The starting design was a 67-residue minibinder that lay with its first helix against a bacterial DUF433 domain-containing protein.

Target sequence: MANLAKRITVDLEQCGGRPCIRGMRVRVTDVLDLLAVGLTPEQVISELPYVELDDVRACIRFASQRLDHTVVTEESSGLTPNCHLVLHFG

Starting binder: SLARMKYLFTKKIAYLEYVPLLDFGFSKEETAEKMRKHKEKALKKAKPEDREIVERAYEAAIEKILN

The two are predicted to dock like this:
């Protein structure tokens, strides 16, 4: 089974700290937005040939894992437009 | 509206299809030129009533690549 976590990259210099697909400027949120407007994963990869089905699955899994944690507002200004962290208190 | 949704969807797909070329070493100008060639193909396939929407969407995506 493919390791889906390796398909998501976070690089402050490349993506501004945003989760992206395999170092490209295609963000996890970009893929999730396409799914939200009604595209199936198969339609996404049909429209974006550099995106693979397992990339779509990786985006979904990434989002699922982050939503499985208690959301905490940290004490920072929280206003860096490129990077927001969700902290887990377990 | 339907027209606005077609515009936004077309713009997003056009942008996402080509933005990775910047990561693969293409310049913004080279990427924009490839987008213009794709725009012409998309216009030929588009229904007559959709051609203005498609053209505007591609031009907006190209502008986003260049800026």
């Amino acid at each position: 089974m493919a390791n889906l976590a390796k398909r998501i990259t976070v690089d402050l210099e490349q993506c501004g700290g945003r989760p992206c697909i395999r170092g490209m400027r295609v963000r996890v949120t970009d893929v999730l937005d396409l799914l939200a407007v009604g595209l199936t994963p198969e339609q996404v990869i049909s429209e974006l040939p550099y995106v693979e089905l397992d990339d779509v699955r990786a985006c979904i899994r990434f989002a699922s894992q982050r939503l499985d944690h208690t959301v905490v507002t940290e004490e920072s200004s929280g206003l860096t437009p490129n990077c927001h962290l969700v902290l887990h208190f377990g | 509206s339907l027209a606005r949704m077609k515009y936004l969807f077309t713009k997003k797909i056009a942008y996402l299809e080509y933005v990775p070329l910047l990561d693969f070493g293409f310049s913004k100008e080279e990427t924009a030129e490839k987008m213009r060639k794709h725009k012409e193909k998309a216009l030929k396939k588009a229904k007559p009533e959709d051609r203005e929407i498609v053209e505007r969407a591609y031009e907006a995506a190209i502008e986003k690549i260049l800026n």

At one end of the interface, binder Phe9 rested on target Leu39, while binder Lys12 formed a salt bridge with target Asp33 and, with Ile13, covered target Leu34. In the middle, binder Leu16 met target Asp30 and Leu48, and binder Pro20 sat among target Met24, Val26 and Tyr50. At the other end, binder Val19, Leu22 and Asp23 gathered around target Arg25, and binder Phe24 touched target Met24. All structures and binding effects described here were computed, not measured.

## Variant 1: P20K and L22M

With P20K and L22M, predicted affinity fell far below that of the start. Binder Pro20 had packed against target Met24, Val26 and Tyr50, and binder Leu22 against target Arg25, but the variant could not be placed reliably. A long, charged lysine may suit that largely nonpolar patch poorly, although the effects of the two replacements could not be separated.

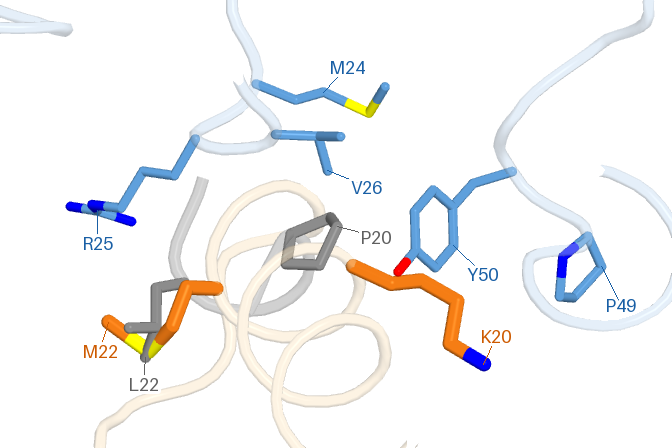
P20K and L22M laid onto the earlier pose, with old side chains gray, new ones orange, and target Met24, Arg25, Val26, Pro49 and Tyr50 blue. Throughout, dashed lines are the polar contacts of just the one model drawn; the description keeps to bonds found in a majority of the models.

## Variant 2: E17I and L22E

E17I with L22E sent predicted affinity sharply down from the start. Binder Glu17 had made a backbone hydrogen bond to target Tyr50, and binder Leu22 had lain against target Arg25. No dependable pose emerged, so the new contacts were unknown and neither replacement could be singled out.

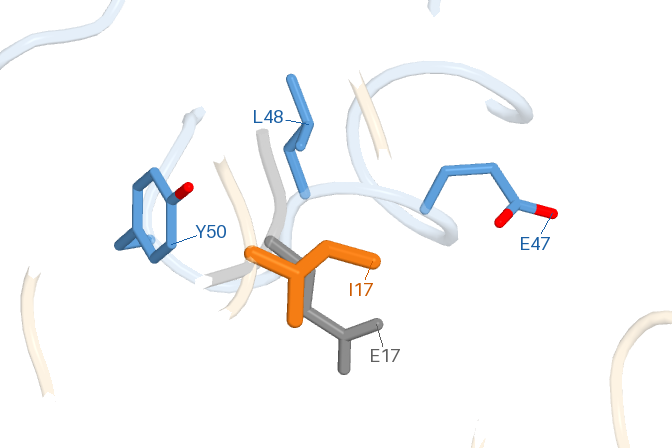
E17I with target Glu47, Leu48 and Tyr50.

## Variant 3: P20A

When P20A was modeled, the complex was greatly destabilized, and the start remained the running best. Binder Pro20 had touched target Met24, Val26 and Tyr50, whereas the alanine variant had no well-defined placement. Alanine ordinarily favors a helix, so the result suggested that the proline ring, or the local backbone shape it imposed, fitted these target loops specifically.

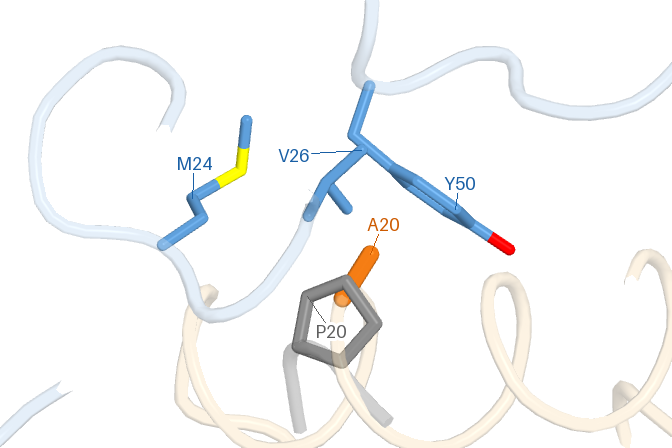
P20A with target Met24, Val26 and Tyr50.

## Variant 4: F9Y and E17A

What F9Y and E17A did to predicted binding was strengthen it greatly, and the pair became the running best. Binder Tyr9 packed against target Val37, where phenylalanine had met target Leu39. Binder Ala17 lacked the earlier backbone hydrogen bond and only grazed target Glu47 through Tyr50, while binder Leu21 gained contact with target Tyr50.

Removing a negative charge near target Glu47 may have relieved repulsion, but the gain could have come from either replacement or both.

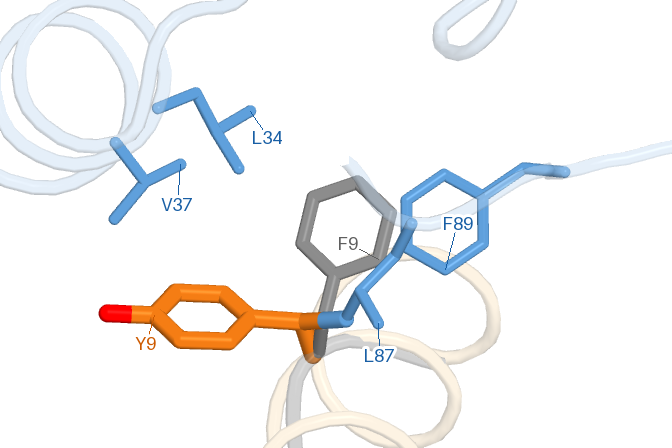
F9Y, with the old binder laid onto the new pose, beside target Leu34, Val37, Leu87 and Phe89.

## Variant 5: L2V and V19D

Predicted affinity with L2V and V19D was severely compromised relative to the running best. Binder Leu2 had made no lasting target contact, while binder Val19 had packed against target Arg25. The variant gave no trustworthy pose. Its place in the interface made V19D the likelier cause, though it was not tested alone.

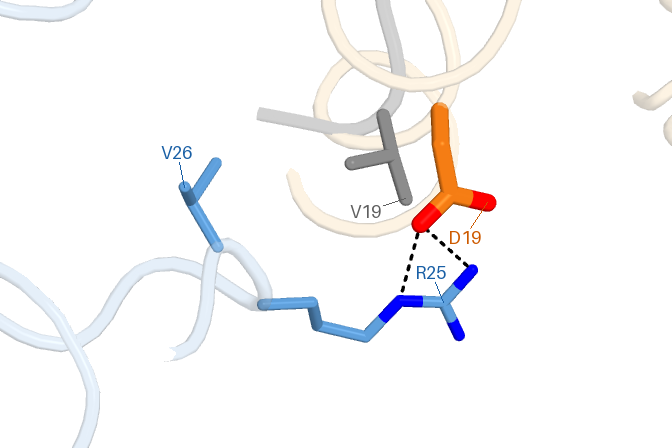
V19D with target Arg25 and Val26.

## Variant 6: T10L

T10L left predicted affinity essentially flat and was not carried forward. Although binder position 10 lay on the first helix, neither threonine nor leucine held a steady contact with the target. The added nonpolar surface apparently found nothing useful to cover.

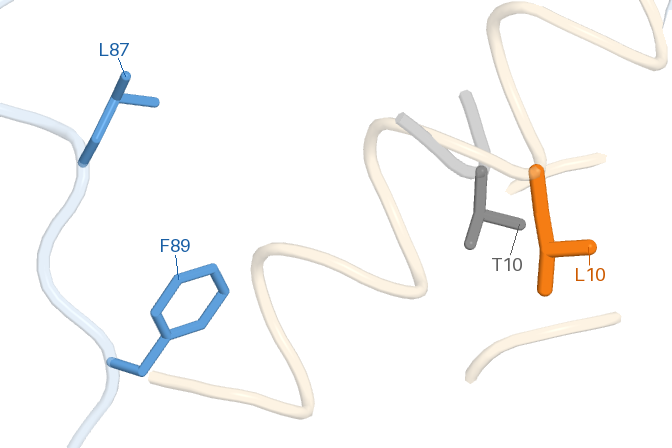
T10L with target Leu87 and Phe89.

## Variant 7: A17R

When A17R was modeled, the complex was stabilized, and this variant became the running best. Where alanine had only brushed the target, binder Arg17 hydrogen-bonded to the backbone of target Glu47 and packed against target Pro49. Binder Lys12 also gained a salt bridge with target Asp30. Arginine probably suited the site because its long stem could lie against the proline while its tip donated a hydrogen bond.

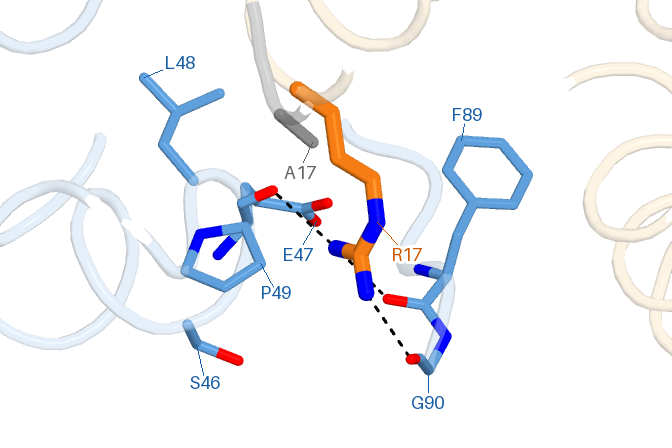
A17R with target Ser46, Glu47, Leu48 and Pro49.

## Variant 8: L22D

The effect of L22D on predicted binding was to weaken it greatly. Binder Asp22 still lay against target Arg25, as leucine had, and even added a salt bridge to it, but neighboring binder Asp23 lost its packing against target Met24. The new charge pair evidently did not make up for losing leucine. Aspartate offers less nonpolar surface and favors helices less, and either could have mattered.

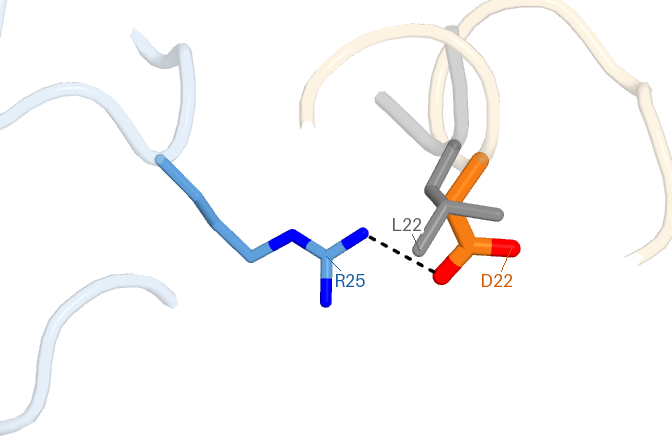
L22D with target Arg25.

## Variant 9: K6R and F24P

K6R with F24P took predicted affinity far below the running best. Binder position 6 made no steady contact before or after. Binder Phe24 had by this stage packed against both target Met24 and Tyr50, and Pro24 held neither. Binder Leu21 also lost target Tyr50, and binder Asp23 lost target Met24 and its hydrogen bond to the backbone of target Arg25.

New contacts from binder Leu16 to target Val26 and Tyr50 did not compensate. Proline plausibly distorted the end of the helix as well as removing the aromatic ring, though a contribution from K6R was not excluded.

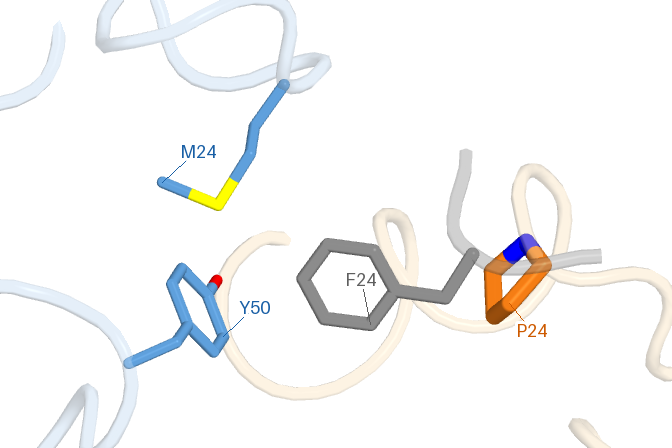
F24P with target Met24 and Tyr50.

## Variant 10: K12L

When K12L was modeled, the complex was strongly destabilized. Binder Lys12 had formed salt bridges with target Asp30 and Asp33, whereas leucine merely rested against target Asp33 and Leu34. The pose shifted: binder Arg17 lost target Glu47 and Pro49, and binder Pro20 lost target Met24, although binder Met5 reached target Val37 and binder Leu16 gained a backbone hydrogen bond to target Tyr50. The lysine's charge appeared to hold the helix in position.

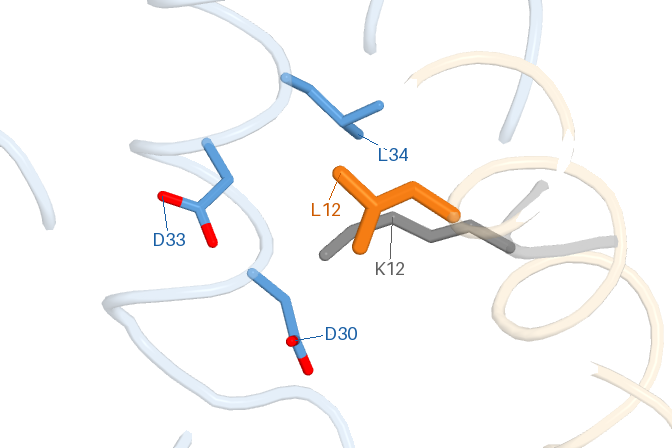
K12L with target Asp30, Asp33 and Leu34.

## Variant 11: H38R

Predicted affinity with H38R was about unaltered, and the running best was kept. Binder position 38 lay on the second helix, where neither histidine nor arginine engaged the target consistently, which probably explained the lack of effect.

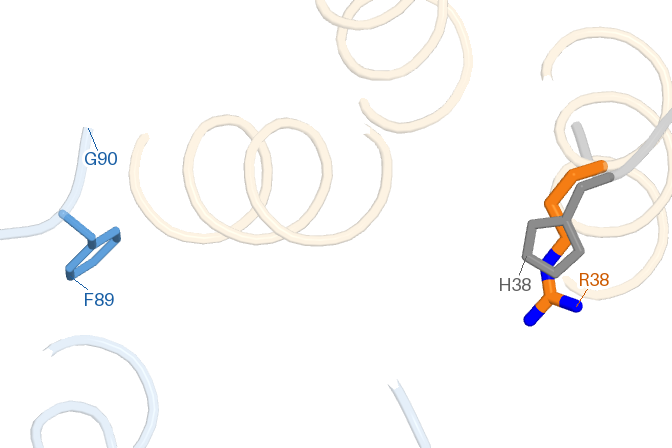
H38R with target Phe89 and Gly90.

## Variant 12: V19I and L21A

V19I with L21A moved predicted affinity down. Binder Ile19 kept valine's contact with target Arg25, but binder Ala21 scarcely reached target Tyr50, which leucine had packed against. Elsewhere, binder Pro20 gained target Val26 and binder Lys12 lost target Leu34. Reduced cover of the tyrosine ring was a reasonable explanation, but the extra bulk at binder position 19 may also have contributed.

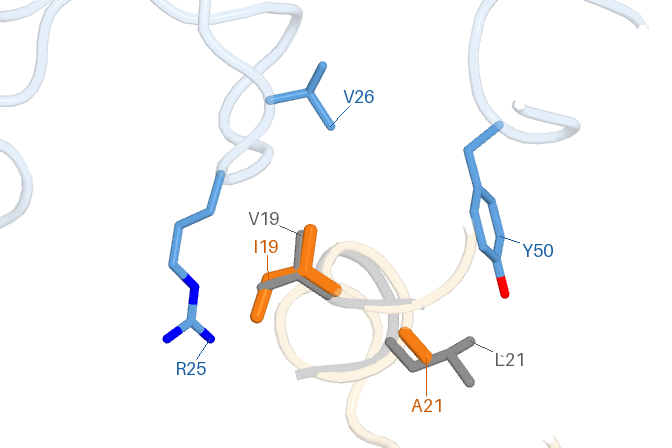
V19I and L21A with target Arg25, Val26 and Tyr50.

## Variant 13: Y9L and A42K

What Y9L and A42K did to predicted binding was strengthen it, and both were carried into the running best. Binder Tyr9, which by then rested on target Leu39, gave way to a leucine that lightly touched target Leu34, Val37 and Leu39. On the second helix, binder Lys42 just reached target Glu47, where alanine had made no steady contact.

Leucine is compatible with that nonpolar patch, and lysine may have been attracted to the glutamate. Such faint contacts did not fully explain the gain or show which replacement supplied it.

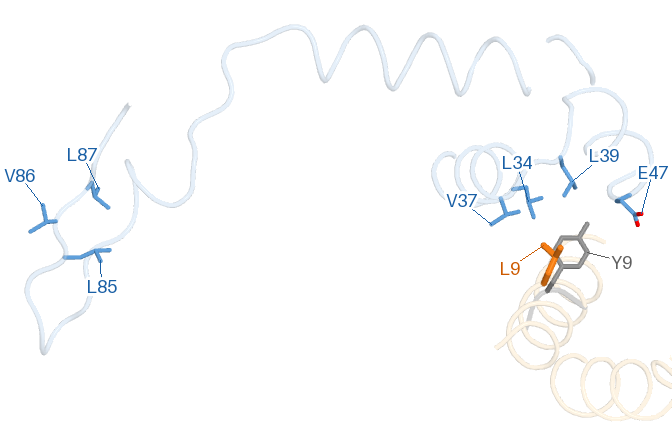
Y9L with target Leu34, Val37, Leu39 and Glu47.

## Variant 14: I13K and L21Y

With I13K and L21Y, predicted affinity was compromised relative to the new running best. Binder Lys13 kept isoleucine's packing against target Glu47 and added a salt bridge to it. Binder Tyr21, however, lost leucine's contact with target Tyr50 and found no other. That loss may have outweighed the charge pair, or lysine itself may have fitted less well.

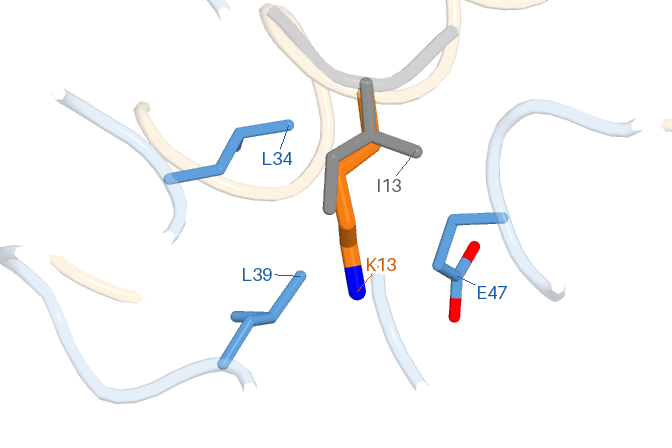
I13K with target Leu34, Leu39 and Glu47.

## Variant 15: L22Y and D23Y

L22Y with D23Y brought predicted affinity steeply down. Binder Asp23 had hydrogen-bonded to target Gln14 and the backbone of target Arg25, formed a salt bridge with that arginine, and packed against it and target Met24. Tyr23 only leaned on target Gln14, and binder Tyr22 lost leucine's hold on target Arg25.

Binder Lys12 and Pro20 also lost packing, though binder Lys42 gained a salt bridge with target Glu47. Dismantling the contacts around target Arg25 was the likely cost, and both replacements took part in that.

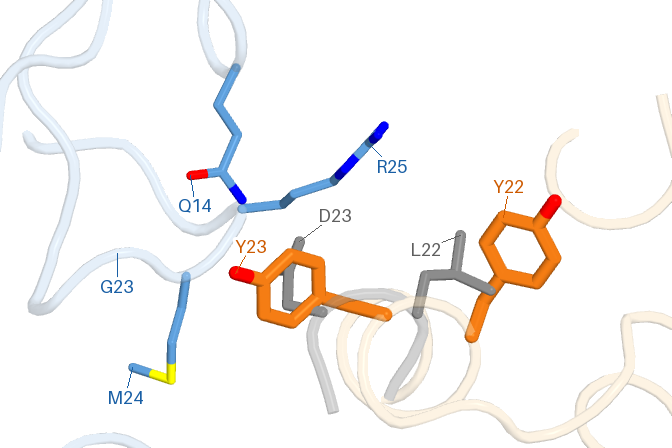
D23Y and L22Y with target Gln14, Gly23, Met24 and Arg25.

## Variant 16: K11E

When K11E was modeled, the complex was essentially unaffected, and the replacement was not kept. Neither side chain at binder position 11 held a target contact. Even a charge reversal directly beside binder Lys12 was tolerated, presumably because this position pointed away from the target's aspartates.

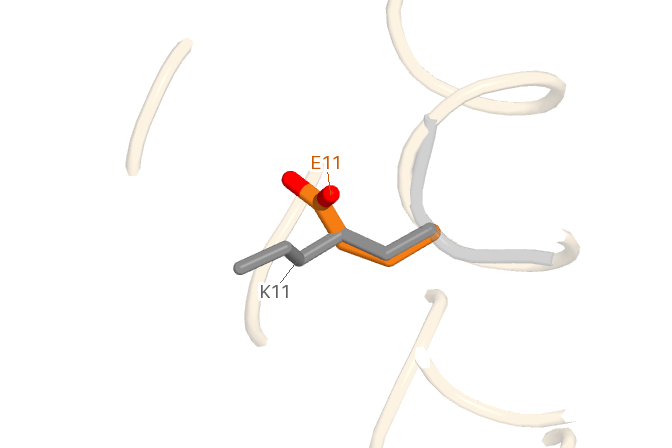
K11E, with no target residue near enough to be drawn.

## Variant 17: D23E

The effect of D23E on predicted binding was to weaken it. Binder Glu23 kept the salt bridge with target Arg25 and still touched target Gln14. It lost aspartate's hydrogen bonds to target Gln14 and the Arg25 backbone, along with packing against target Met24. Because the charge was unchanged, the extra methylene probably carried the carboxylate past its best hydrogen-bonding position.

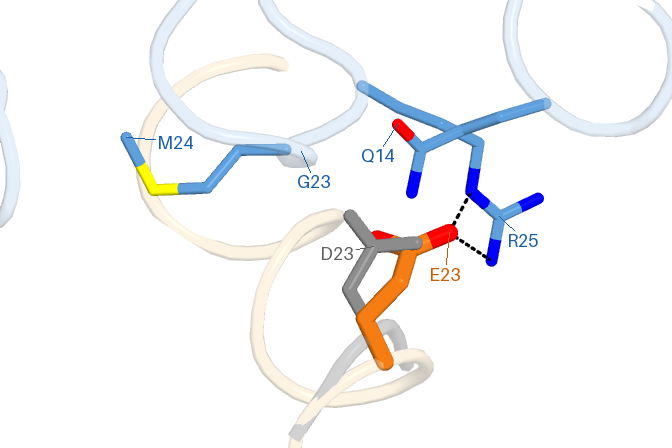
D23E with target Gln14, Gly23, Met24 and Arg25.

## Variant 18: F24K

Predicted affinity with F24K was lower than that of the running best. Binder Lys24 kept none of phenylalanine's packing against target Met24 and Tyr50. Binder Leu21 also lost target Tyr50, and binder Asp23 lost target Met24, as in the variant containing F24P. A backbone hydrogen bond from binder Leu16 to target Tyr50 and a salt bridge from binder Lys42 to target Glu47 did not offset this. The aromatic ring seemed to support its neighbors' contacts as well as its own.

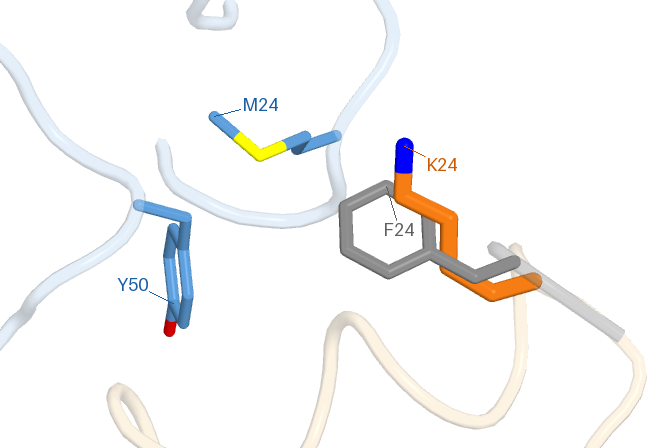
F24K with target Met24 and Tyr50.

## The overall best design

Variant 13 was the overall best, differing from the start by F9L, E17R and A42K. Its predicted binding was far stronger than that of the start, and its interface was modeled with confidence.

Final binder: SLARMKYLLTKKIAYLRYVPLLDFGFSKEETAEKMRKHKEKKLKKAKPEDREIVERAYEAAIEKILN

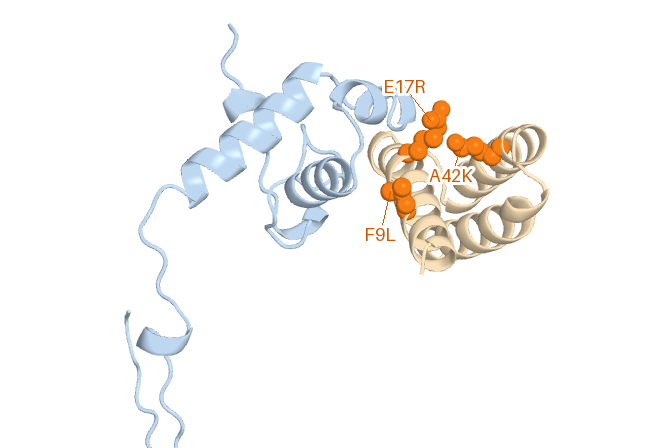
The final complex, with the target pale blue, the binder pale orange, and side chains that differ from the start as orange spheres.

## What this target wants from a binder

The predictions favored a helix with polar anchors on either side of a nonpolar center. One anchor was binder Lys12, whose positive charge paired with target Asp30 and Asp33. The other was binder Asp23, whose short acidic side chain fitted target Gln14 and Arg25 better than glutamate. Between them, arginine at binder position 17 improved on alanine, reaching target Pro49 and the Glu47 backbone.

For packing, the models favored proline at binder position 20 and phenylalanine at 24 against target Met24 and Tyr50, and leucine at 22 along target Arg25. Support for binder Leu9, Ile13, Val19, Leu21 and Lys42 came only from paired replacements, and binder Leu16 sat in the interface but was never varied. Binder positions 10, 11 and 38 tolerated the replacements tried, without benefit.

The predictions argued against removing the charge at binder position 12, lengthening Asp23, replacing Pro20, or trading nonpolar contacts around target Met24, Arg25 and Tyr50 for charged side chains, even where a new salt bridge could form.